Substitutions in a nanobody against a DUF2508 family protein

The target is a DUF2508 family protein from Eubacteriales, possibly one domain of it: MHLPLEGIAGTVSKIYHQILNVPYPQTEDEKLISSIKAAHSDWQRAEAMFHEVIDPDLIDYTIYDVLARKAKYTYLLKLAKSKGLDLDHKETASHG

The starting nanobody, numbered sequentially along the chain: EVQLVESGGGLVQAGGSLRLSCVASGITLSEFYSAWYRQPPGNERDWVATIAFDLTAYADSVKGRFTVSRDNAKNTLYLQMNSLEPEDTATYYCWDKVNDIWGQGTLVTVSS

Predicted complex (target, then binder):
Amino acid sequence: MHLPLEGIAGTVSKIYHQILNVPYPQTEDEKLISSIKAAHSDWQRAEAMFHEVIDPDLIDYTIYDVLARKAKYTYLLKLAKSKGLDLDHKETASHG
Amino acid sequence: EVQLVESGGGLVQAGGSLRLSCVASGITLSEFYSAWYRQPPGNERDWVATIAFDLTAYADSVKGRFTVSRDNAKNTLYLQMNSLEPEDTATYYCWDKVNDIWGQGTLVTVSS
């Protein structure tokens, strides 16, 4: 922790840096990010199904499916933030 | 007694707006699924909008112009109708799917 995360040399460095965003373990971080993207896509698809279903008995299923996919996405997003991962959702807004 | 009561209908000019209310008494409106339907004169009852938890859905003919919402503290379902057109003329009903009850309807007339 200490050292300063920033400071300094953030862009530069050692390696750095190290790449300094030294994700550890990196493979698990990439799996988590991939799971978040998949969960978000699953949630969007469940919402699309909710909008398309007419059968009253099936619509109940679609409502529960949306809630479950949203909960999974929300959990994974919270887990990533607690580990300090930077999620790149800002890229979708870079085109004004 | 258990009932849904719609209100807020009336005569409005094309391009105008109305907000319909559906107040439940004798029961609590379920968050699971509530909907607005409408029945144009001489026609069948058509689905207009649904709210289920945070989800909303709209018939293509009203998308972008109508907004459904719920106020749990007032046990009330709303339909905000903007940019009204003559084809929106109908009796509007609310429906609570969990309790399977309908309101009595409120008439909306949109004049040219």

All structures and effects on binding described here are computed, not measured.

1. The first design changes the binder's Tyr33 to Lys and Lys97 to Asp. Tyr33, in CDR1, rests against target Ile59, and Lys97, in CDR3, forms a salt bridge with target Asp60. If these substitutions are made, binding is likely to be poorer. The variant has no reliable modelled position on the target. Putting an acid opposite Asp60 is a plausible cause, though the two changes cannot be separated. The starting sequence remains the baseline.

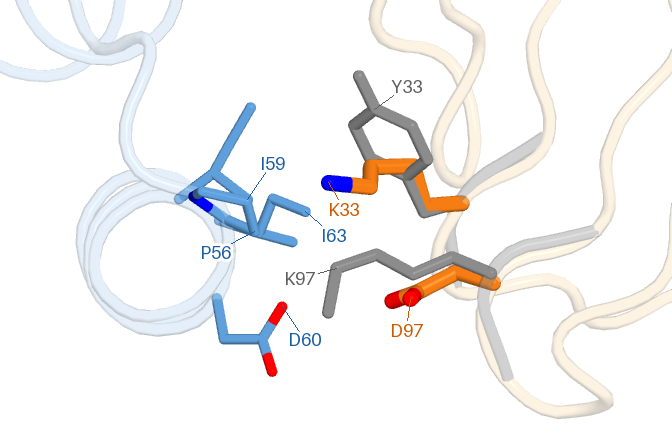
Tyr33 to Lys and Lys97 to Asp, overlaid on the baseline pose near target Ile59 and Asp60, with old side chains gray, new ones orange and target residues blue. The close-ups each come from a single predicted structure, whose polar contacts are dashed; the discussion ignores those that don't recur across predictions.

2. Next come Phe32 to Leu in CDR1, and Ala52 to Met and Ala57 to Leu in CDR2. Phe32 lies against target Asp60, Ile63 and Tyr64, Ala52 meets Ile63, and Ala57 only grazes Phe50 and His51. What this trio is predicted to do to binding is weaken it. No dependable pose emerges. Methionine might crowd Ile63, but any of the three could be responsible, and none is kept.

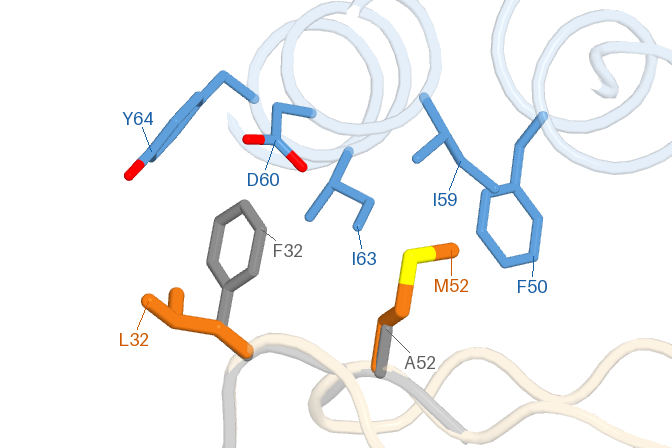
Phe32 to Leu and Ala52 to Met, overlaid on the baseline pose near target Ile59, Asp60, Ile63 and Tyr64.

3. This design pairs Tyr33 to Arg with Asp54 to Tyr. Tyr33 contacts target Ile59, while Asp54, in CDR2, makes a salt bridge with target Lys70. As for the pair, the prediction is much tighter binding. Arg33 lies along Ile59 and Ile63 and forms a salt bridge with Asp60. Tyr54 hydrogen-bonds to Trp43 and Glu47 and presses against both, as well as Val66 and Lys70, while the binder's Leu55 loses its contact with Glu47. Both new side chains combine a nonpolar body with a polar tip, which probably suits this mixed helical surface. Their separate shares are unknown, and together they become the baseline.

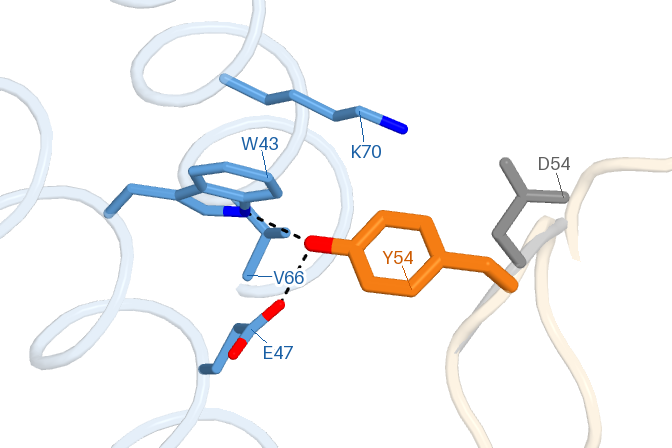
Asp54 to Tyr, with target Trp43, Glu47, Val66 and Lys70.

4. Tyr54 to Ser stands alone here, replacing the ring that reaches target Trp43, Glu47, Val66 and Lys70. Compared with the baseline, the variant's computed binding is far worse. Ser54 makes no lasting contact with the target. A hydroxyl alone seems insufficient, presumably because the ring both supplies contact surface and carries the hydroxyl out to its partners. Tyr54 stays.

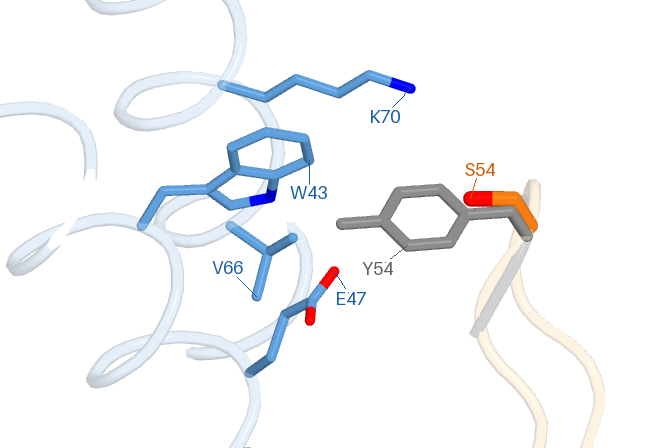
Tyr54 to Ser, with target Trp43, Glu47, Val66 and Lys70.

5. Phe32 to Trp is combined with Tyr54 to Glu. Phe32 covers target Asp60, Ile63 and Tyr64, and Tyr54 hydrogen-bonds to Trp43 and Glu47. If both are changed, binding is likely to be much poorer. Trp32 touches the same residues as phenylalanine, whereas Glu54 trades all the tyrosine's contacts for a salt bridge with Lys70. That points to position 54, where an ion pair may be poor compensation for the ring, although Trp32 is not tested alone. Both are dropped.

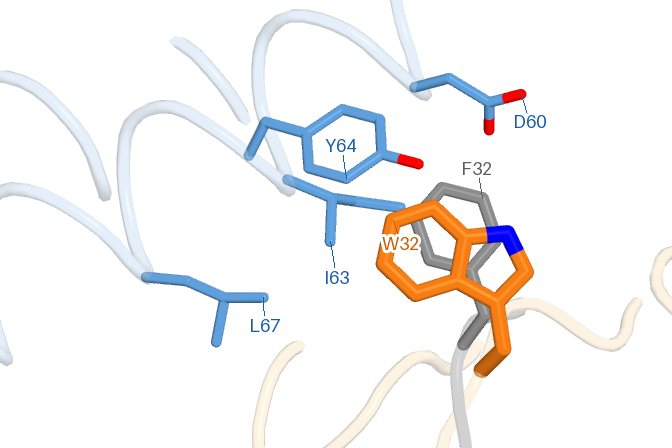
Phe32 to Trp, with target Asp60, Ile63, Tyr64 and Leu67.

6. The substitutions here are Arg33 to Lys, Phe53 to Ala and Leu55 to Pro. Arg33 pairs with target Asp60. In CDR2, Phe53 sits on target Ile63 and Leu67, and Leu55 on Phe50 and Val66. The predicted effect is to weaken binding severely, and the binder cannot be placed with confidence. Lysine keeps the charge, but alanine strips away hydrophobic surface and proline may distort the loop. The blame cannot be divided, and the baseline stands.

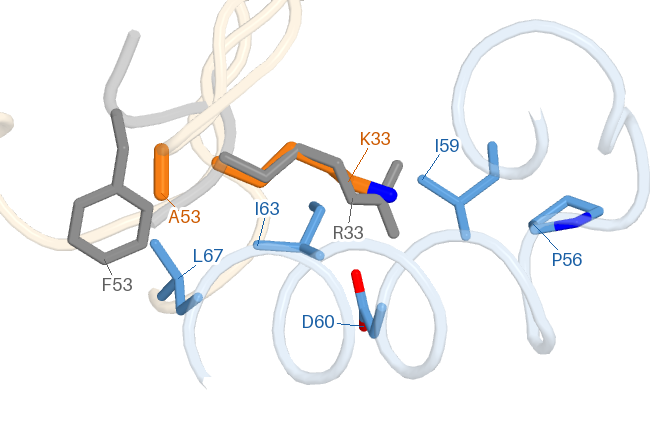
Arg33 to Lys and Phe53 to Ala, overlaid on the baseline pose near target Ile59, Asp60, Ile63 and Leu67.

7. This design takes Phe32 to Ala, Tyr54 to Trp and Leu55 to Phe. Phe32 meets target Asp60, Ile63 and Tyr64, Tyr54 spans Trp43, Glu47, Val66 and Lys70, and Leu55 touches Phe50 and Val66. For this set, the expectation is much looser binding. The modelled arrangement is too uncertain to read contacts from. Two enlarged neighbours may compete for room around Val66, or losing the ring at 32 may matter. None is carried forward.

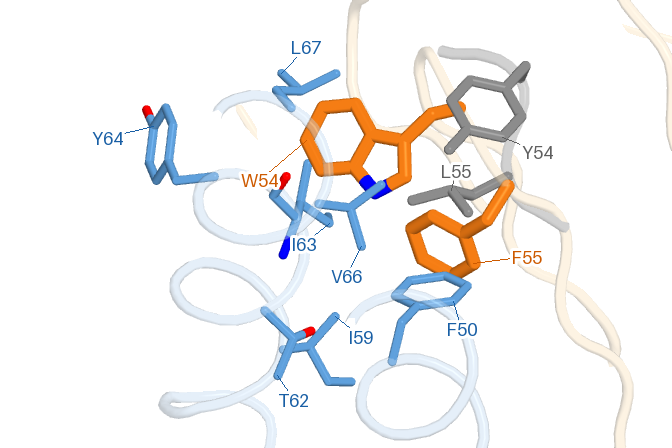
Tyr54 to Trp and Leu55 to Phe, overlaid on the baseline pose near target Phe50, Ile63, Val66 and Leu67.

8. Arg33 to Met and Tyr54 to Val replace the residues that bond to target Asp60 and to Trp43 and Glu47, respectively. Set against the baseline, this variant is predicted to bind far worse. It yields no trustworthy pose. Neither new side chain can reproduce those polar interactions, so either could account for the loss. Both are discarded.

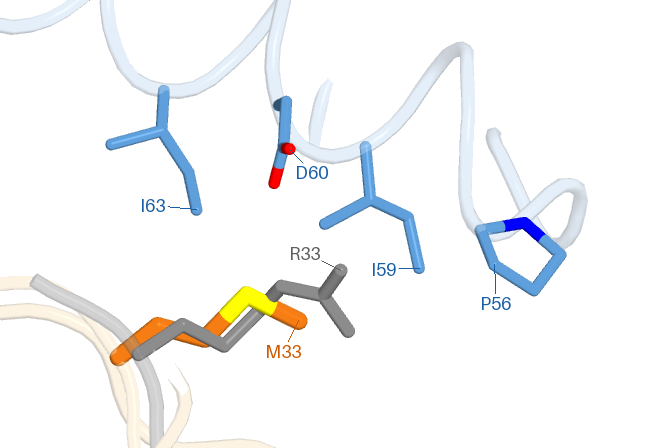
Arg33 to Met, with target Pro56, Ile59, Asp60 and Ile63.

9. Two CDR2 substitutions follow, Phe53 to Tyr and Thr56 to Ala. Phe53 contacts target Ile63 and Leu67, and Thr56 has a backbone hydrogen bond to target His51. With both made, binding is likely to be comparable. Tyr53 keeps the same hydrophobic partners, while Ala56 only brushes Phe50 and His51. The extra hydroxyl appears to be tolerated and the hydrogen bond dispensable, unless opposing effects cancel. The baseline does not change.

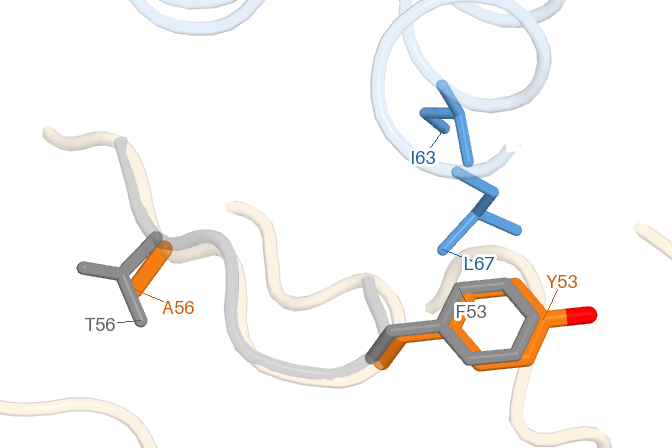
Phe53 to Tyr and Thr56 to Ala, with target Ile63 and Leu67.

10. Tyr54 to Val is now made by itself, at the position facing target Trp43, Glu47, Val66 and Lys70. What it does to predicted binding is weaken it sharply. No credible pose is found. Valine is hydrophobic, but probably too short to span this patch, and its side chain cannot hydrogen-bond. Since it is so costly alone, design 8 says little about Met33. Tyr54 is retained.

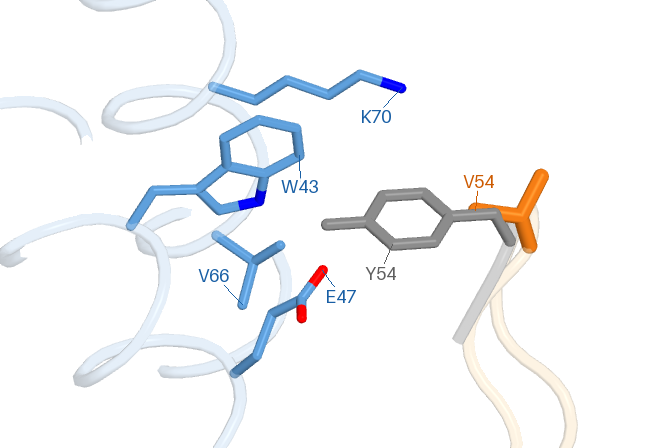
Tyr54 to Val, with target Trp43, Glu47, Val66 and Lys70.

11. Leu55 to Ile swaps the residue lying against target Phe50 and Val66 for its isomer. On this binder, the substitution is expected to make binding much looser. Ile55 touches the same two residues, so the contacts do not explain the drop. Branching closer to the backbone might strain the loop or spoil the fit, but that is conjecture. Leu55 stays.

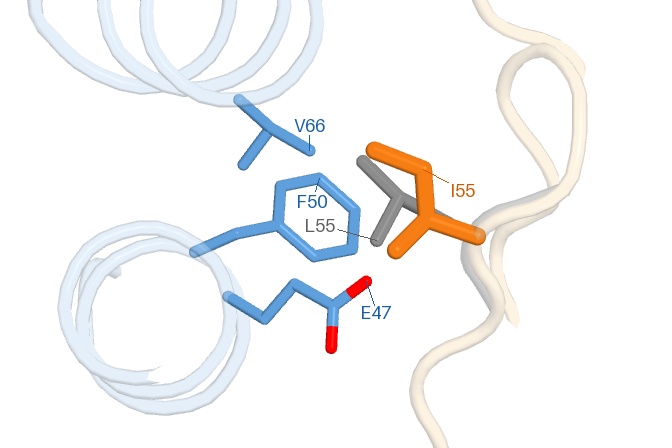
Leu55 to Ile, with target Glu47, Phe50 and Val66.

12. Arg33 to Gly removes the side chain that runs along target Ile59 and Ile63 and pairs with Asp60. The variant's computed binding is far worse than the baseline's, and its placement on the target is unreliable. Glycine gives up both the charge and the nonpolar contact, and may also loosen CDR1. Arg33 is kept.

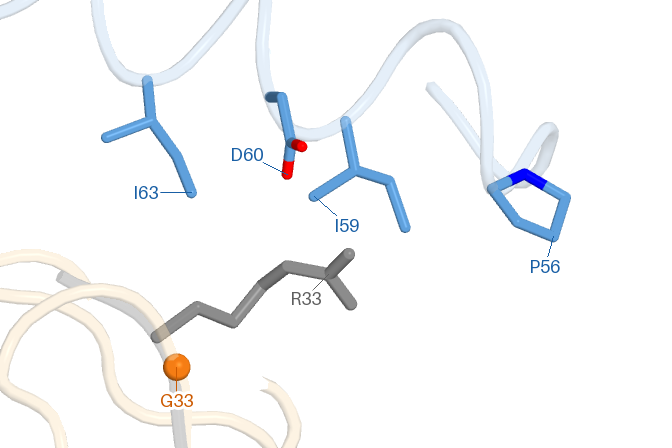
Arg33 to Gly, with target Pro56, Ile59, Asp60 and Ile63.

13. Arg33 to Trp puts a large aromatic at that same position, beside target Ile59, Asp60 and Ile63. If it is made, binding is likely to be much poorer. Trp33 lies against Asp60, Ile63 and Tyr64, and the binder's Phe32 loses its contacts with all three. The tryptophan seems to displace its neighbour while giving up the salt bridge and Ile59, so bulk appears to be no substitute for arginine's charge and shape. The baseline holds.

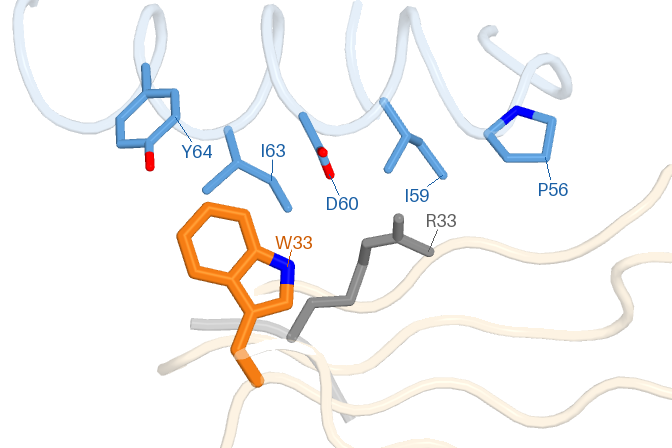
Arg33 to Trp, with target Ile59, Asp60, Ile63 and Tyr64.

14. Three CDR2 residues change together: Ala52 to Lys, Phe53 to Leu and Leu55 to Phe. Ala52 touches target Ile63, Phe53 touches Ile63 and Leu67, and Leu55 touches Phe50 and Val66. Their predicted effect is to weaken binding greatly, with no well-defined complex. A long, charged residue beside Ile63 may be hard to accommodate, and the other two reshape the hydrophobic contact. No single cause is isolated, and all three are dropped.

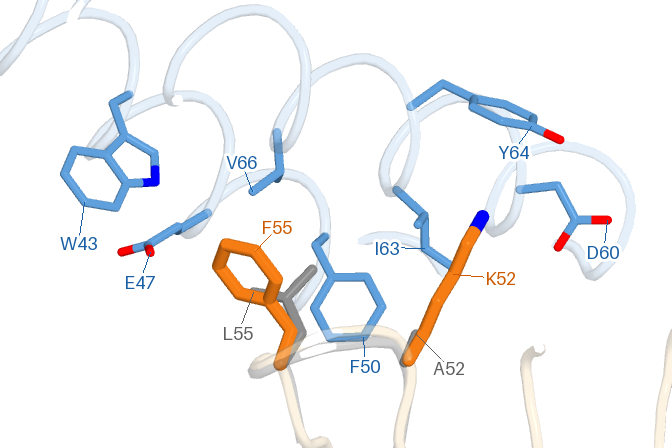
Leu55 to Phe and Ala52 to Lys, overlaid on the baseline pose near target Phe50, Ile63 and Val66.

15. Ala57 to Lys lengthens a CDR2 residue that, in the current baseline, rests against target Phe50. Here the prediction is tighter binding. Lys57 keeps that contact and hydrogen-bonds to the backbone of Phe50 and of Val53, which lies in a target loop. The lysine probably reaches carbonyl oxygens left exposed where the helix ends, a favorable place for a positive charge. It joins the baseline.

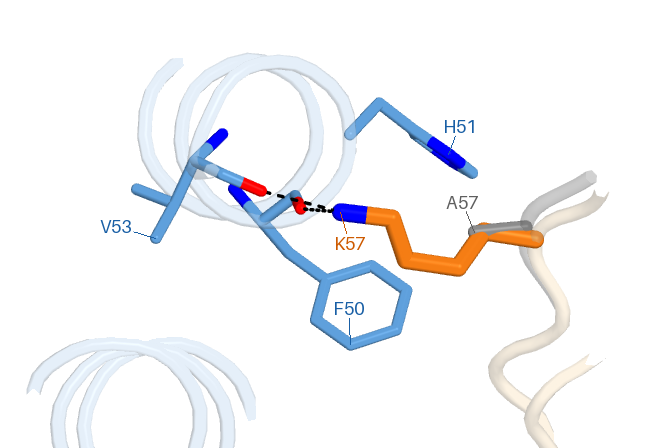
Ala57 to Lys, with target Phe50, His51 and Val53.

16. This design combines Phe32 to Glu, Phe53 to Tyr and Thr56 to Ser. Phe32 contacts target Asp60, Ile63 and Tyr64, Phe53 contacts Ile63 and Leu67, and Thr56 now only skims Phe50 and His51. Against the baseline, the variant's predicted binding is better. Glu32 gives up Asp60 and Ile63 but stays against Tyr64 and hydrogen-bonds to it. Tyr53 and Ser56 behave like their predecessors, and the binder's Leu55 gains a contact with Ile63. The new hydrogen bond is a plausible contributor, given that Tyr53 was part of the neutral design 9, but no variant isolates it. All three are carried forward.

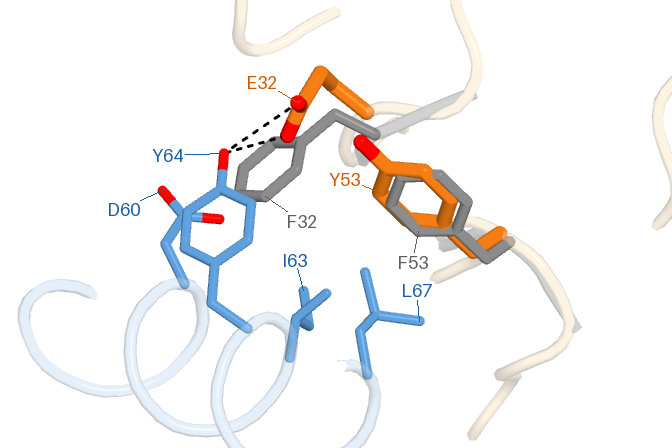
Phe32 to Glu and Phe53 to Tyr, with target Asp60, Ile63, Tyr64 and Leu67.

Design 16 is the best overall, with a confidently modelled interface and far better predicted binding than the start. It carries Glu32, Arg33, Tyr53, Tyr54, Ser56 and Lys57.

Its sequence is: EVQLVESGGGLVQAGGSLRLSCVASGITLSEERSAWYRQPPGNERDWVATIAYYLSKYADSVKGRFTVSRDNAKNTLYLQMNSLEPEDTATYYCWDKVNDIWGQGTLVTVSS

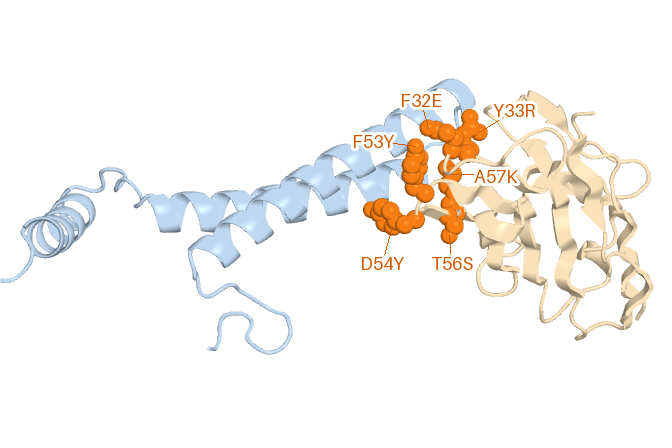
The final complex, with the target pale blue, the binder pale orange and side chains that differ from the start as orange spheres.

For this target, the predictions favor hydrophobic contact across the helical surface formed by its Phe50, Ile59, Ile63, Val66 and Leu67, supported by polar bonds. On the binder, the clearest preferences are Arg33, which lies on target Ile59 and Ile63 while pairing with Asp60, and Tyr54, whose ring and hydroxyl engage the patch around target Trp43 and Glu47. Leucine is preferred at 55 even over its isomer, and lysine at 57 reaches the target's backbone. Phenylalanine or tyrosine serves at 53, glutamate at 32 can hydrogen-bond to target Tyr64, and 56 appears tolerant of small residues. Ala52 and Lys97, the second partner of Asp60, are worth retaining, though they were only changed alongside other residues.

The predictions argue against glycine or tryptophan at 33, short side chains at 54 and isoleucine at 55. With less certainty, since these came in combinations, they also disfavor acids at 54 or 97, long side chains at 52, and proline or phenylalanine at 55.